Designing an antibody against a Bacillota phage protein

Target sequence: MEVEKVLIIDELAQDFMHTPKVEQRGRDYILMFDFESESGSYEWTGITFKDVAKYRHTPDNMVNEDMLKAYNAVGIVKMSNWLKEESPIKNDKTYYNHYLIYFDGFGAYEFLGTNFIKGLNL

Starting antibody variable domains: VH: EVQLVESGGGLVQPGGSLRLSCAASGFTFSDYIMHWVRQAPGKGLEWVASILINNGVASYADSVKGRFTISADTSKNTAYLQMNSLRAEDTAVYYCARFPRPIPGLDKKDYWGQGTLVTVSS VL: DIQMTQSPSSLSASVGDRVTITCRASQSISKEVAWYQQKPGKAPKLLIYSATKLQSGVPSRFSGSRSGTDFTLTISSLQPEDFATYYCQQNDALVITFGQGTKVEIK

Backbone model:
């Protein structure tokens, strides 16, 4: 399984205090996580995945080698079997991607969605 | 109180095999990724292999892929490096190491063993 | 695969000099970059982690910085005990990449 990092997330190269949180809002999913800021306080940020057809979380003790390829990044899984099997229906102008993010100690978060936006600007 | 102790190095003929051990103490072994790093005489540091202890998922440098196998036994708090089809260029001091992980409650220090010498020579 | 190209390969400096060592990543990476010091016959010792953070017990004359894909270790006033080889390291969880090393010689 080939994973292409499409966004580096420096916040993930920092300490966390809490388990990441996933919230569904309409067709979108928000992955929220805290990080240690430069001041030493813990702040929250997130990634909003758009038009999500499927979501799954794999605990850290169940991840495979390929899932760790999205360490500190949003990755796109190339030639995704999961995307192929689910075959999400979309109008011919929009592609689905298999997004992957590995969260150190908390496992892999995966989304079949059409796009993503970094930040909590909801 | 954290200790890493390598053993199993020695002199071996080209094409031979060796198994290195890294005995760990003073920490919760399953919380970490363990690494093997080698250093040929007069040369720099070269990463060899890593293992996510809690599920056994491993990765290898291209130079050793297919010949070396990293493993761990959580009941013995020990990581292993099985080295097969050894070549002269595998001659090095082999270190096991634990690098910091950004997980709440884990210490942020690196630890290295003292190293074990592997000499591959006719 | 990510490569870390470290420069210079060696340098000579006097006690009190400012020393700068640079690593360039072959692609965009996170700031999970470390700097290690190694003295002959010893295992490496962590100096800087997360590109800029000083490890506990390391003298404040050591500092790290980042600009894009360039990572820099600085020794603000070189001391006799700083004779060593220095390595940058990129950490990608299961995949680790070291720079080639910089030997620092004290005149």
């Amino acid at each position: 399984m080939e994973v292409e990092k499409v966004l580096i997330i420096d916040e993930l190269a920092q300490d966390f205090m809490h388990t990441p949180k996933v919230e569904q809002r309409g067709r979108d999913y928000i992955l929220m996580f805290d990080f240690e800021s430069e001041s030493g306080s813990y702040e929250w940020t997130g990634i909003t995945f758009k038009d999500v057809a499927k979501y799954r979380h794999t605990p850290d003790n169940m991840v495979n080698e390929d899932m760790l390829k999205a360490y500190n990044a949003v990755g796109i899984v190339k030639m995704s079997n999961w995307l192929k099997e689910e075959s999400p229906i979309k109008n011919d102008k929009t592609y689905y991607n298999h997004y992957l993010i590995y969260f150190d100690g908390f496992g892999a978060y995966e989304f079949l969605g059409t796009n993503f936006i970094k930040g909590l600007n909801l | 109180e954290v200790q890493l102790v390598e053993s199993g190095g020695g002199l071996v003929q080209p094409g031979g095999s060796l198994r290195l051990s890294c005995a760990a103490s003073g920490f919760t072994f399953s919380d970490y990724i363990m690494h093997w790093v080698r250093q040929a005489p007069g040369k720099g540091l070269e990463w060899v292999a890593s293992i996510l202890i809690n599920n056994g998922v491993a990765s290898y440098a291209d130079s050793v892929k297919g010949r070396f196998t990293i493993s761990a036994d959580t009941s013995k708090n020990t990581a292993y490096l099985q080295m097969n089809s050894l070549r002269a260029e595998d001659t090095a001091v082999y270190y096991c190491a634990r690098f910091p992980r950004p997980i709440p409650g884990l210490d942020k220090k690196d630890y290295w063993g003292q190293g074990t010498l592997v000499t591959v020579s006719s | 695969d990510i490569q870390m190209t470290q420069s210079p390969s060696s340098l000579s400096a006097s006690v009190g000099d400012r020393v700068t060592i640079t690593c360039r990543a072959s692609q965009s990476i996170s700031k999970e970059v470390a700097w290690y010091q190694q003295k002959p016959g010893k295992a490496p010792k962590l100096l800087i982690y997360s590109a800029t953070k000083l490890q506990s017990g390391v003298p404040s004359r050591f500092s790290g910085s980042r600009s894009g894909t360039d990572f820099t270790l600085t020794i603000s006033s070189l001391q006799p005990e700083d004779f060593a080889t220095y390595y940058c390291q990129q950490n990608d969880a299961l995949v680790i990449t070291f720079g080639q090393g910089t030997k620092v010689e004290i005149k």

The site on this phage protein included K5, the stretch from D10 to M17, E36, the segment from D60 to N72, and Y102 to G105. It was rich in acidic side chains, with nonpolar surface at F16, M17, L68 and Y71. Antibody residues are marked heavy or light and numbered sequentially along each chain; unmarked residues belong to the target. All structures and binding outcomes here were predicted, with no experiment behind them.

The first variant was light I29Y, in CDR-L1, where the isoleucine only grazed I8 and D10. Under this substitution, predicted binding was far worse than for the starting design, which remained the running best. No reliable pose emerged. Position 29 usually points inward to support this loop, so a bulky tyrosine may have distorted it.

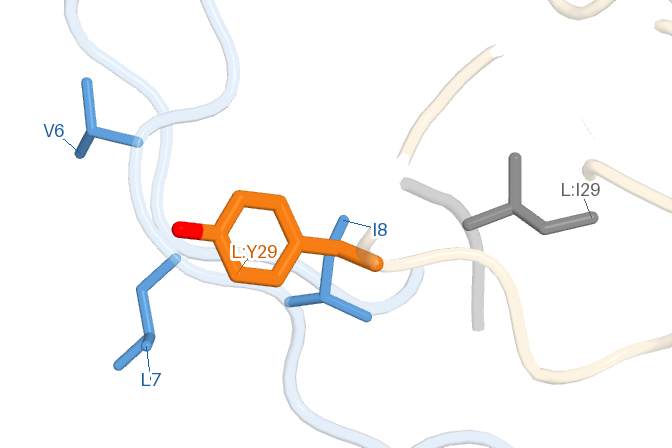
Light I29Y is laid onto the earlier pose near V6, L7 and I8, with the old side chain gray, the new one orange and target residues blue. Dashes in these pictures mark polar contacts in a single prediction; a bond that most other predictions lack is treated as absent in the text.

Heavy V57I lengthened a CDR-H2 side chain that rested against N64 and E65. Computed binding placed it above the starting design, and it became the running best. Isoleucine kept both contacts and reached L68, suggesting that its extra carbon made useful nonpolar contact at the edge of the site.

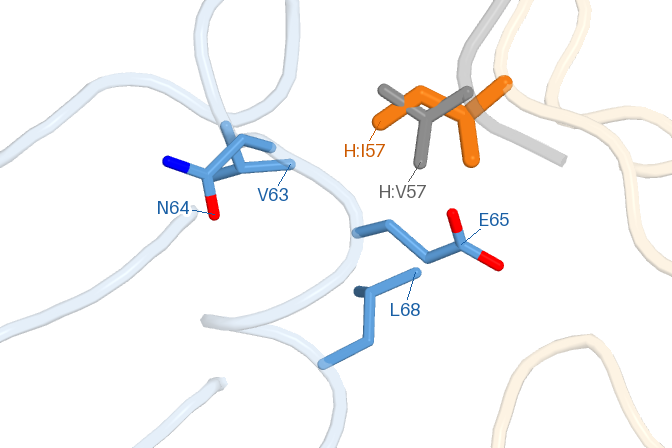
Heavy V57I is shown with V63, N64, E65 and L68.

Light K31S replaced a CDR-L1 lysine that lay against D10, hydrogen bonded to it through the backbone and formed a salt bridge with E38. In a phrase, the prediction was far worse. Serine kept the backbone bond and added another hydrogen bond to D10, but lost the packing and the salt bridge. A long, positive side chain apparently suited these two acids better, and lysine stayed.

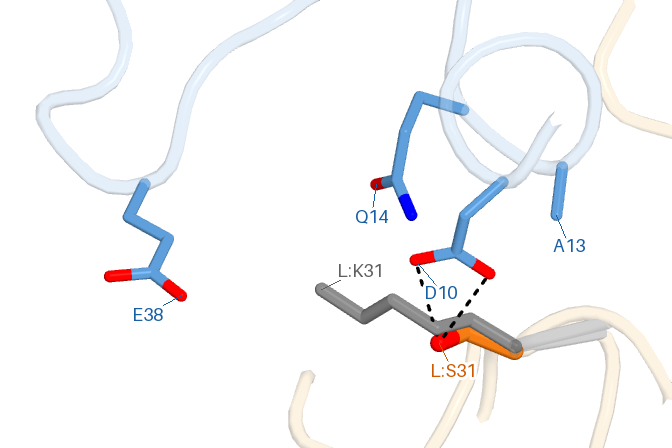
Light K31S is shown with D10, A13, Q14 and E38.

Light S50Q enlarged a CDR-L2 residue that hydrogen bonded to the backbone of A13. Predicted binding worsened, and the substitution was dropped. Glutamine kept that bond and added one to D15, but nearby light K53 lost its bonds to Q14 and the E36 backbone. The larger residue may have cost its neighbor more than it gained.

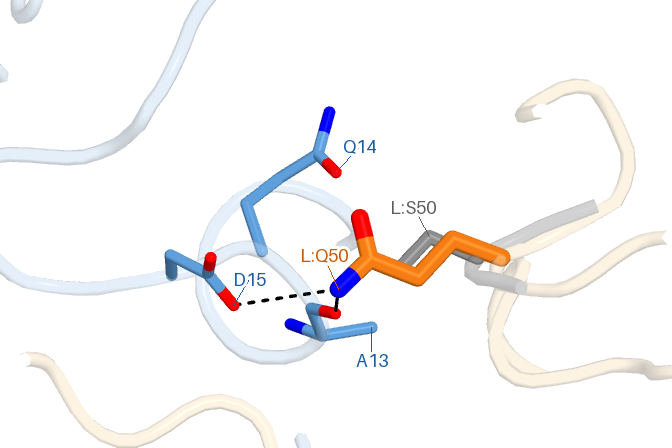
Light S50Q is shown with A13, Q14 and D15.

Light T52A/D92R changed a CDR-L2 threonine that hydrogen bonded to E38 and a CDR-L3 aspartate that paired with K5. With both in place, modelled binding was far worse, and neither was kept. There was no dependable pose to inspect. Alanine could not supply the hydrogen bond and arginine would be expected to repel K5, but their effects could not be separated.

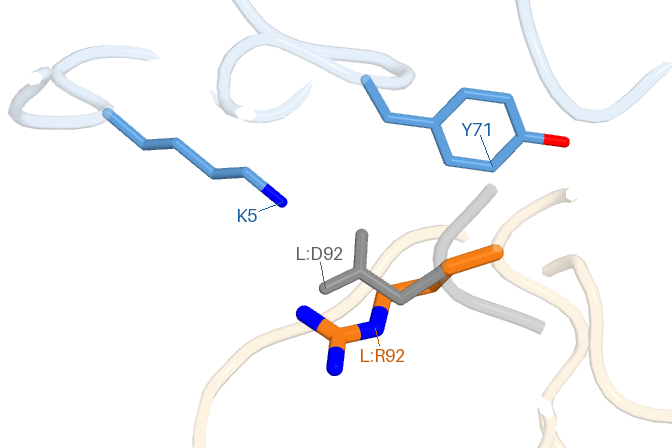
Light D92R is laid onto the earlier pose near K5 and Y71.

Heavy I57V, which shortened the isoleucine touching N64, E65 and L68, came with light S28D, at a CDR-L1 serine that skimmed I8. The prediction put this variant below the running best, so it was set aside. Valine no longer reached L68, while the aspartate remained at the margin. The decline agreed with the earlier comparison at heavy 57, though adding negative charge near an acidic target may also have contributed.

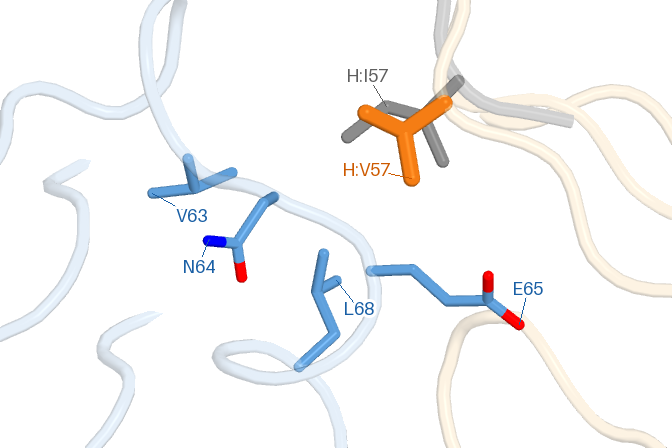
Heavy I57V is shown with V63, N64, E65 and L68.

The next variant combined heavy I103T, at a CDR-H3 residue lying against G105, with light S28T beside I8. In a word, the predicted effect was neutral, and the running best stood. Heavy T103 formed hydrogen bonds with D104, but heavy R101 lost its salt bridge to D60, and light T28 still made little contact. The gains and losses may have cancelled.

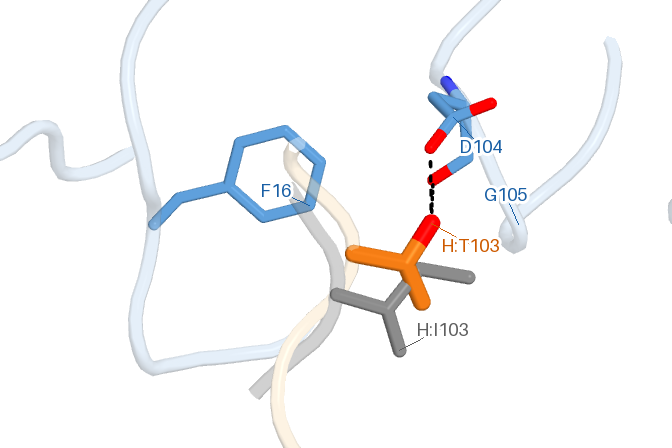
Heavy I103T is shown with F16, D104 and G105.

Heavy R101N replaced the CDR-H3 arginine that formed salt bridges with both D60 and D104. Computed binding fell sharply, and arginine was retained. The complex could not be modelled with confidence, but a short, neutral asparagine would be unlikely to span the two acids and could not offset their charge.

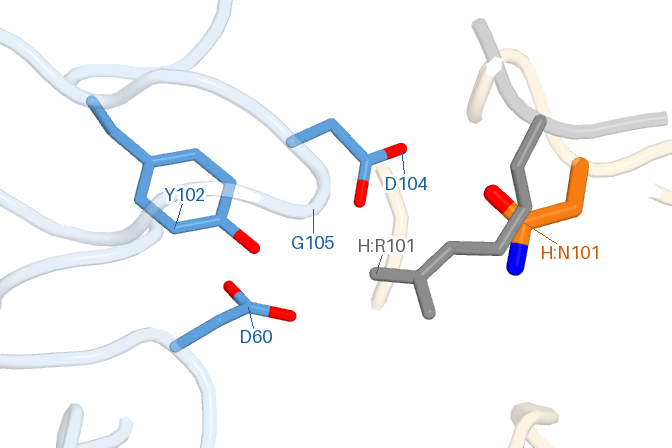
Heavy R101N is shown with D60, Y102, D104 and G105.

Heavy L52A/P104L altered a CDR-H2 leucine in slight contact with D60, V63 and Y102, and a CDR-H3 proline nestled against F16, M17, H18 and F106. Under this pair, predicted binding was much worse, and both were discarded. No convincing pose was found. Losing the proline could have changed the loop's shape and its fit to the nonpolar patch, although the alanine might also have been responsible.

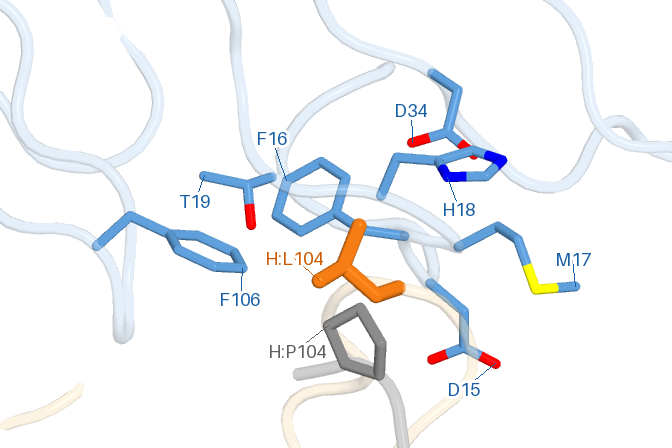
Heavy P104L is laid onto the earlier pose near D15, F16, M17, H18, T19, D34 and F106.

Light A93G removed a CDR-L3 methyl group that touched L68 and Y71. Modelling placed it level with the running best, and it was not adopted. Glycine only brushed Y71, which suggested that the alanine's packing contributed little.

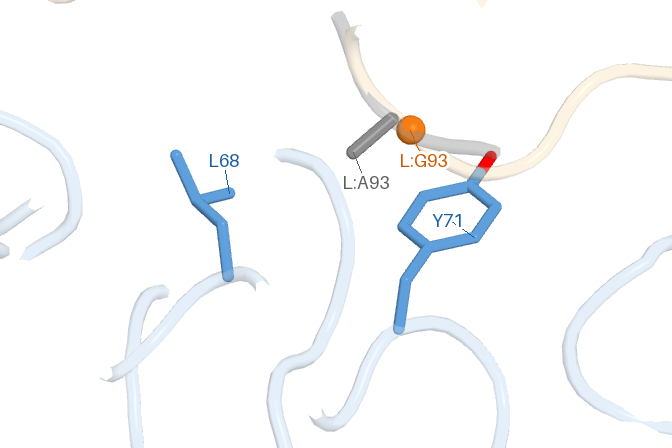
Light A93G is shown with L68 and Y71.

Light A93P put a ring in place of the same alanine beside L68 and Y71. The computed verdict was again neutral, so alanine remained. Proline preserved both contacts and its neighbors packed more extensively, while heavy N55 lost a hydrogen bond to the V63 backbone. This position seemed to tolerate several compact residues without favoring one.

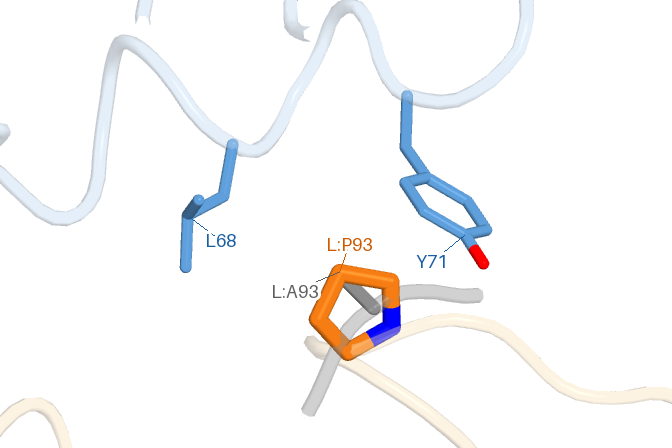
Light A93P is shown with L68 and Y71.

Heavy I103G removed the CDR-H3 side chain that lay against G105. Predicted binding improved, and this became the running best. The glycine backbone hydrogen bonded to D15, while heavy R101 gained a hydrogen bond to Y102 and packed against D104. With less bulk and more backbone freedom, the loop probably settled more favorably onto the target.

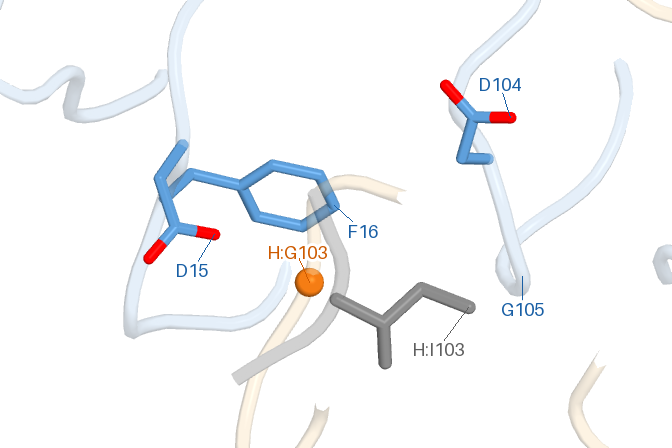
Heavy I103G is shown with D15, F16, D104 and G105.

Heavy G103R then replaced that glycine, whose backbone bonded to D15. With arginine there, modelled binding was worse, and glycine was kept. The arginine lay against D104 and G105 without forming a salt bridge. The D15 bond disappeared, as did the bonds from heavy R101 to D60 and Y102. As with isoleucine and threonine, a side chain here seemed to hinder the loop's fit.

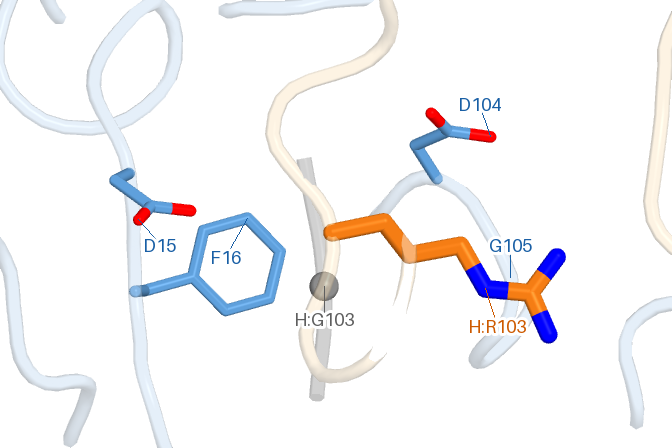
Heavy G103R is shown with D15, F16, D104 and G105.

Light S30R changed a CDR-L1 serine that sat against N72 and hydrogen bonded to it. The prediction ranked it far below the running best, which stayed in place. The pose was too uncertain to interpret. Arginine may have been too large for the space, or unwelcome near the positive K5.

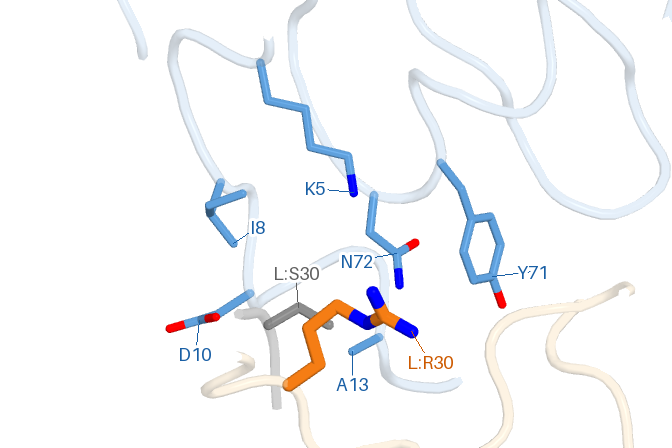
Light S30R is shown with K5, I8, D10, A13, Y71 and N72.

Heavy L52K/P102K introduced two lysines. The CDR-H2 leucine had made only glancing contact with D60, V63, L68 and Y102, and the CDR-H3 proline had rested on Q14, F16 and D104. Put in a word, the prediction was better, and the pair entered the running best.

Heavy K52 formed a salt bridge with D60 and bonded to its backbone, while heavy N55 lost its own bond to that backbone. Heavy K102 stretched along A13 to F16, paired with D104, and hydrogen bonded to Y71, N72 and the L12 backbone. Both lysines thus brought a positive tip to an acidic partner, a plausible source of the gain, although neither was tested alone.

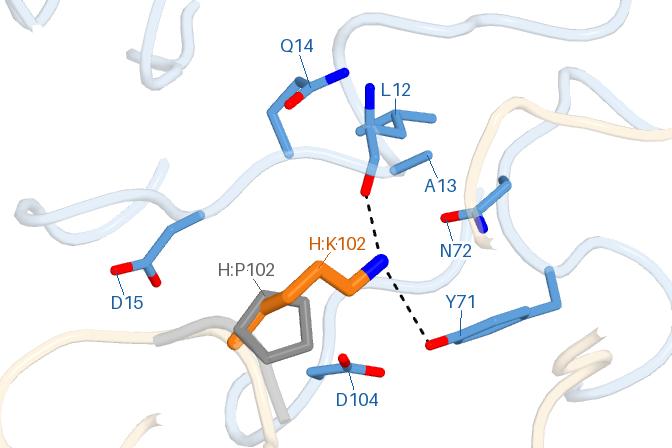
Heavy P102K is shown with L12, A13, Q14, D15, Y71, N72 and D104.

Heavy K108R, at a CDR-H3 lysine that packed and paired with D15, was combined with light T52K, at the threonine bonded to E38. Computed binding held steady, and neither was carried forward. The arginine still touched D15 but lost the salt bridge, while the new lysine formed one with E38. One charge pair may simply have been traded for another.

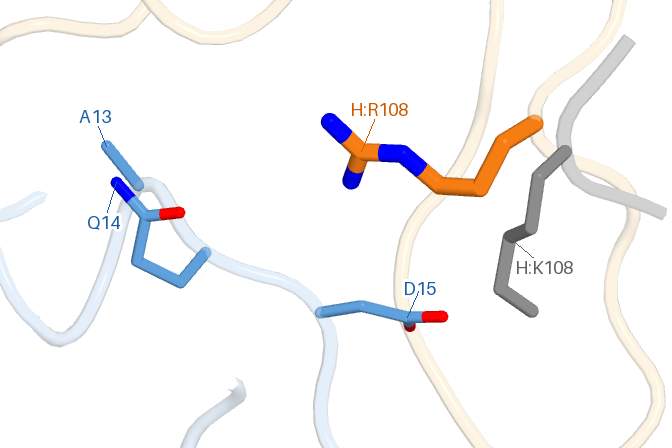
Heavy K108R is shown with A13, Q14 and D15.

Light N91R lengthened a CDR-L3 residue that scarcely reached Y71. Under this substitution, predicted binding was essentially unchanged, and the running best was retained. Arginine packed and hydrogen bonded with Y71 and formed a salt bridge with D104, but heavy R101 lost its bond to Y102 and heavy K102 its contact with A13. Since heavy K102 already engaged Y71 and D104, another cation may have had little to add.

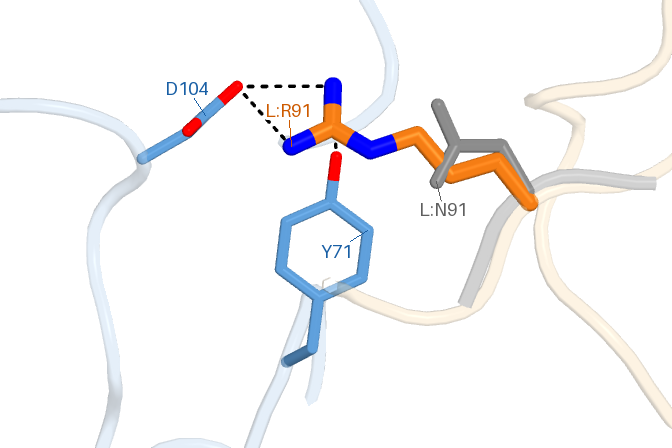
Light N91R is shown with Y71 and D104.

The best design overall carried heavy L52K/V57I/P102K/I103G with the original light chain. It was predicted to bind far better than the starting antibody, with a confidently modelled interface.

Final sequence: VH: EVQLVESGGGLVQPGGSLRLSCAASGFTFSDYIMHWVRQAPGKGLEWVASIKINNGIASYADSVKGRFTISADTSKNTAYLQMNSLRAEDTAVYYCARFPRKGPGLDKKDYWGQGTLVTVSS VL: DIQMTQSPSSLSASVGDRVTITCRASQSISKEVAWYQQKPGKAPKLLIYSATKLQSGVPSRFSGSRSGTDFTLTISSLQPEDFATYYCQQNDALVITFGQGTKVEIK

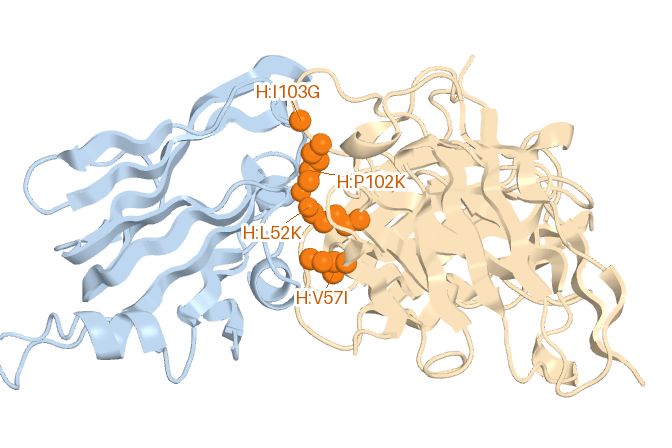
The whole final complex is shown with the target pale blue, the antibody pale orange and the side chains that differ from the start as orange spheres.

Against this target, the predictions favored long, positive side chains placed to reach particular acids. The clearest cases were heavy R101 beside D60 and D104, and light K31 between D10 and E38, followed by the jointly introduced heavy K52 and K102 at D60 and D104. They also favored isoleucine at heavy 57, along the V63 to L68 stretch, and glycine at heavy 103, whose backbone could bond to D15.

Small polar residues were preferred at light 30, against N72, and light 50, against the A13 backbone. Heavy P104 on F16, M17 and F106, and light D92 opposite K5, looked worth preserving, though each was changed only as part of a pair. Light 93 accepted alanine, glycine or proline.

The predictions argued against added bulk at light 29, 30 and 50 or heavy 103, and against removing the charge at heavy 101 or light 31. Extra positive charge was not enough by itself, and new hydrogen bonds or salt bridges often brought no predicted gain when established contacts nearby were lost.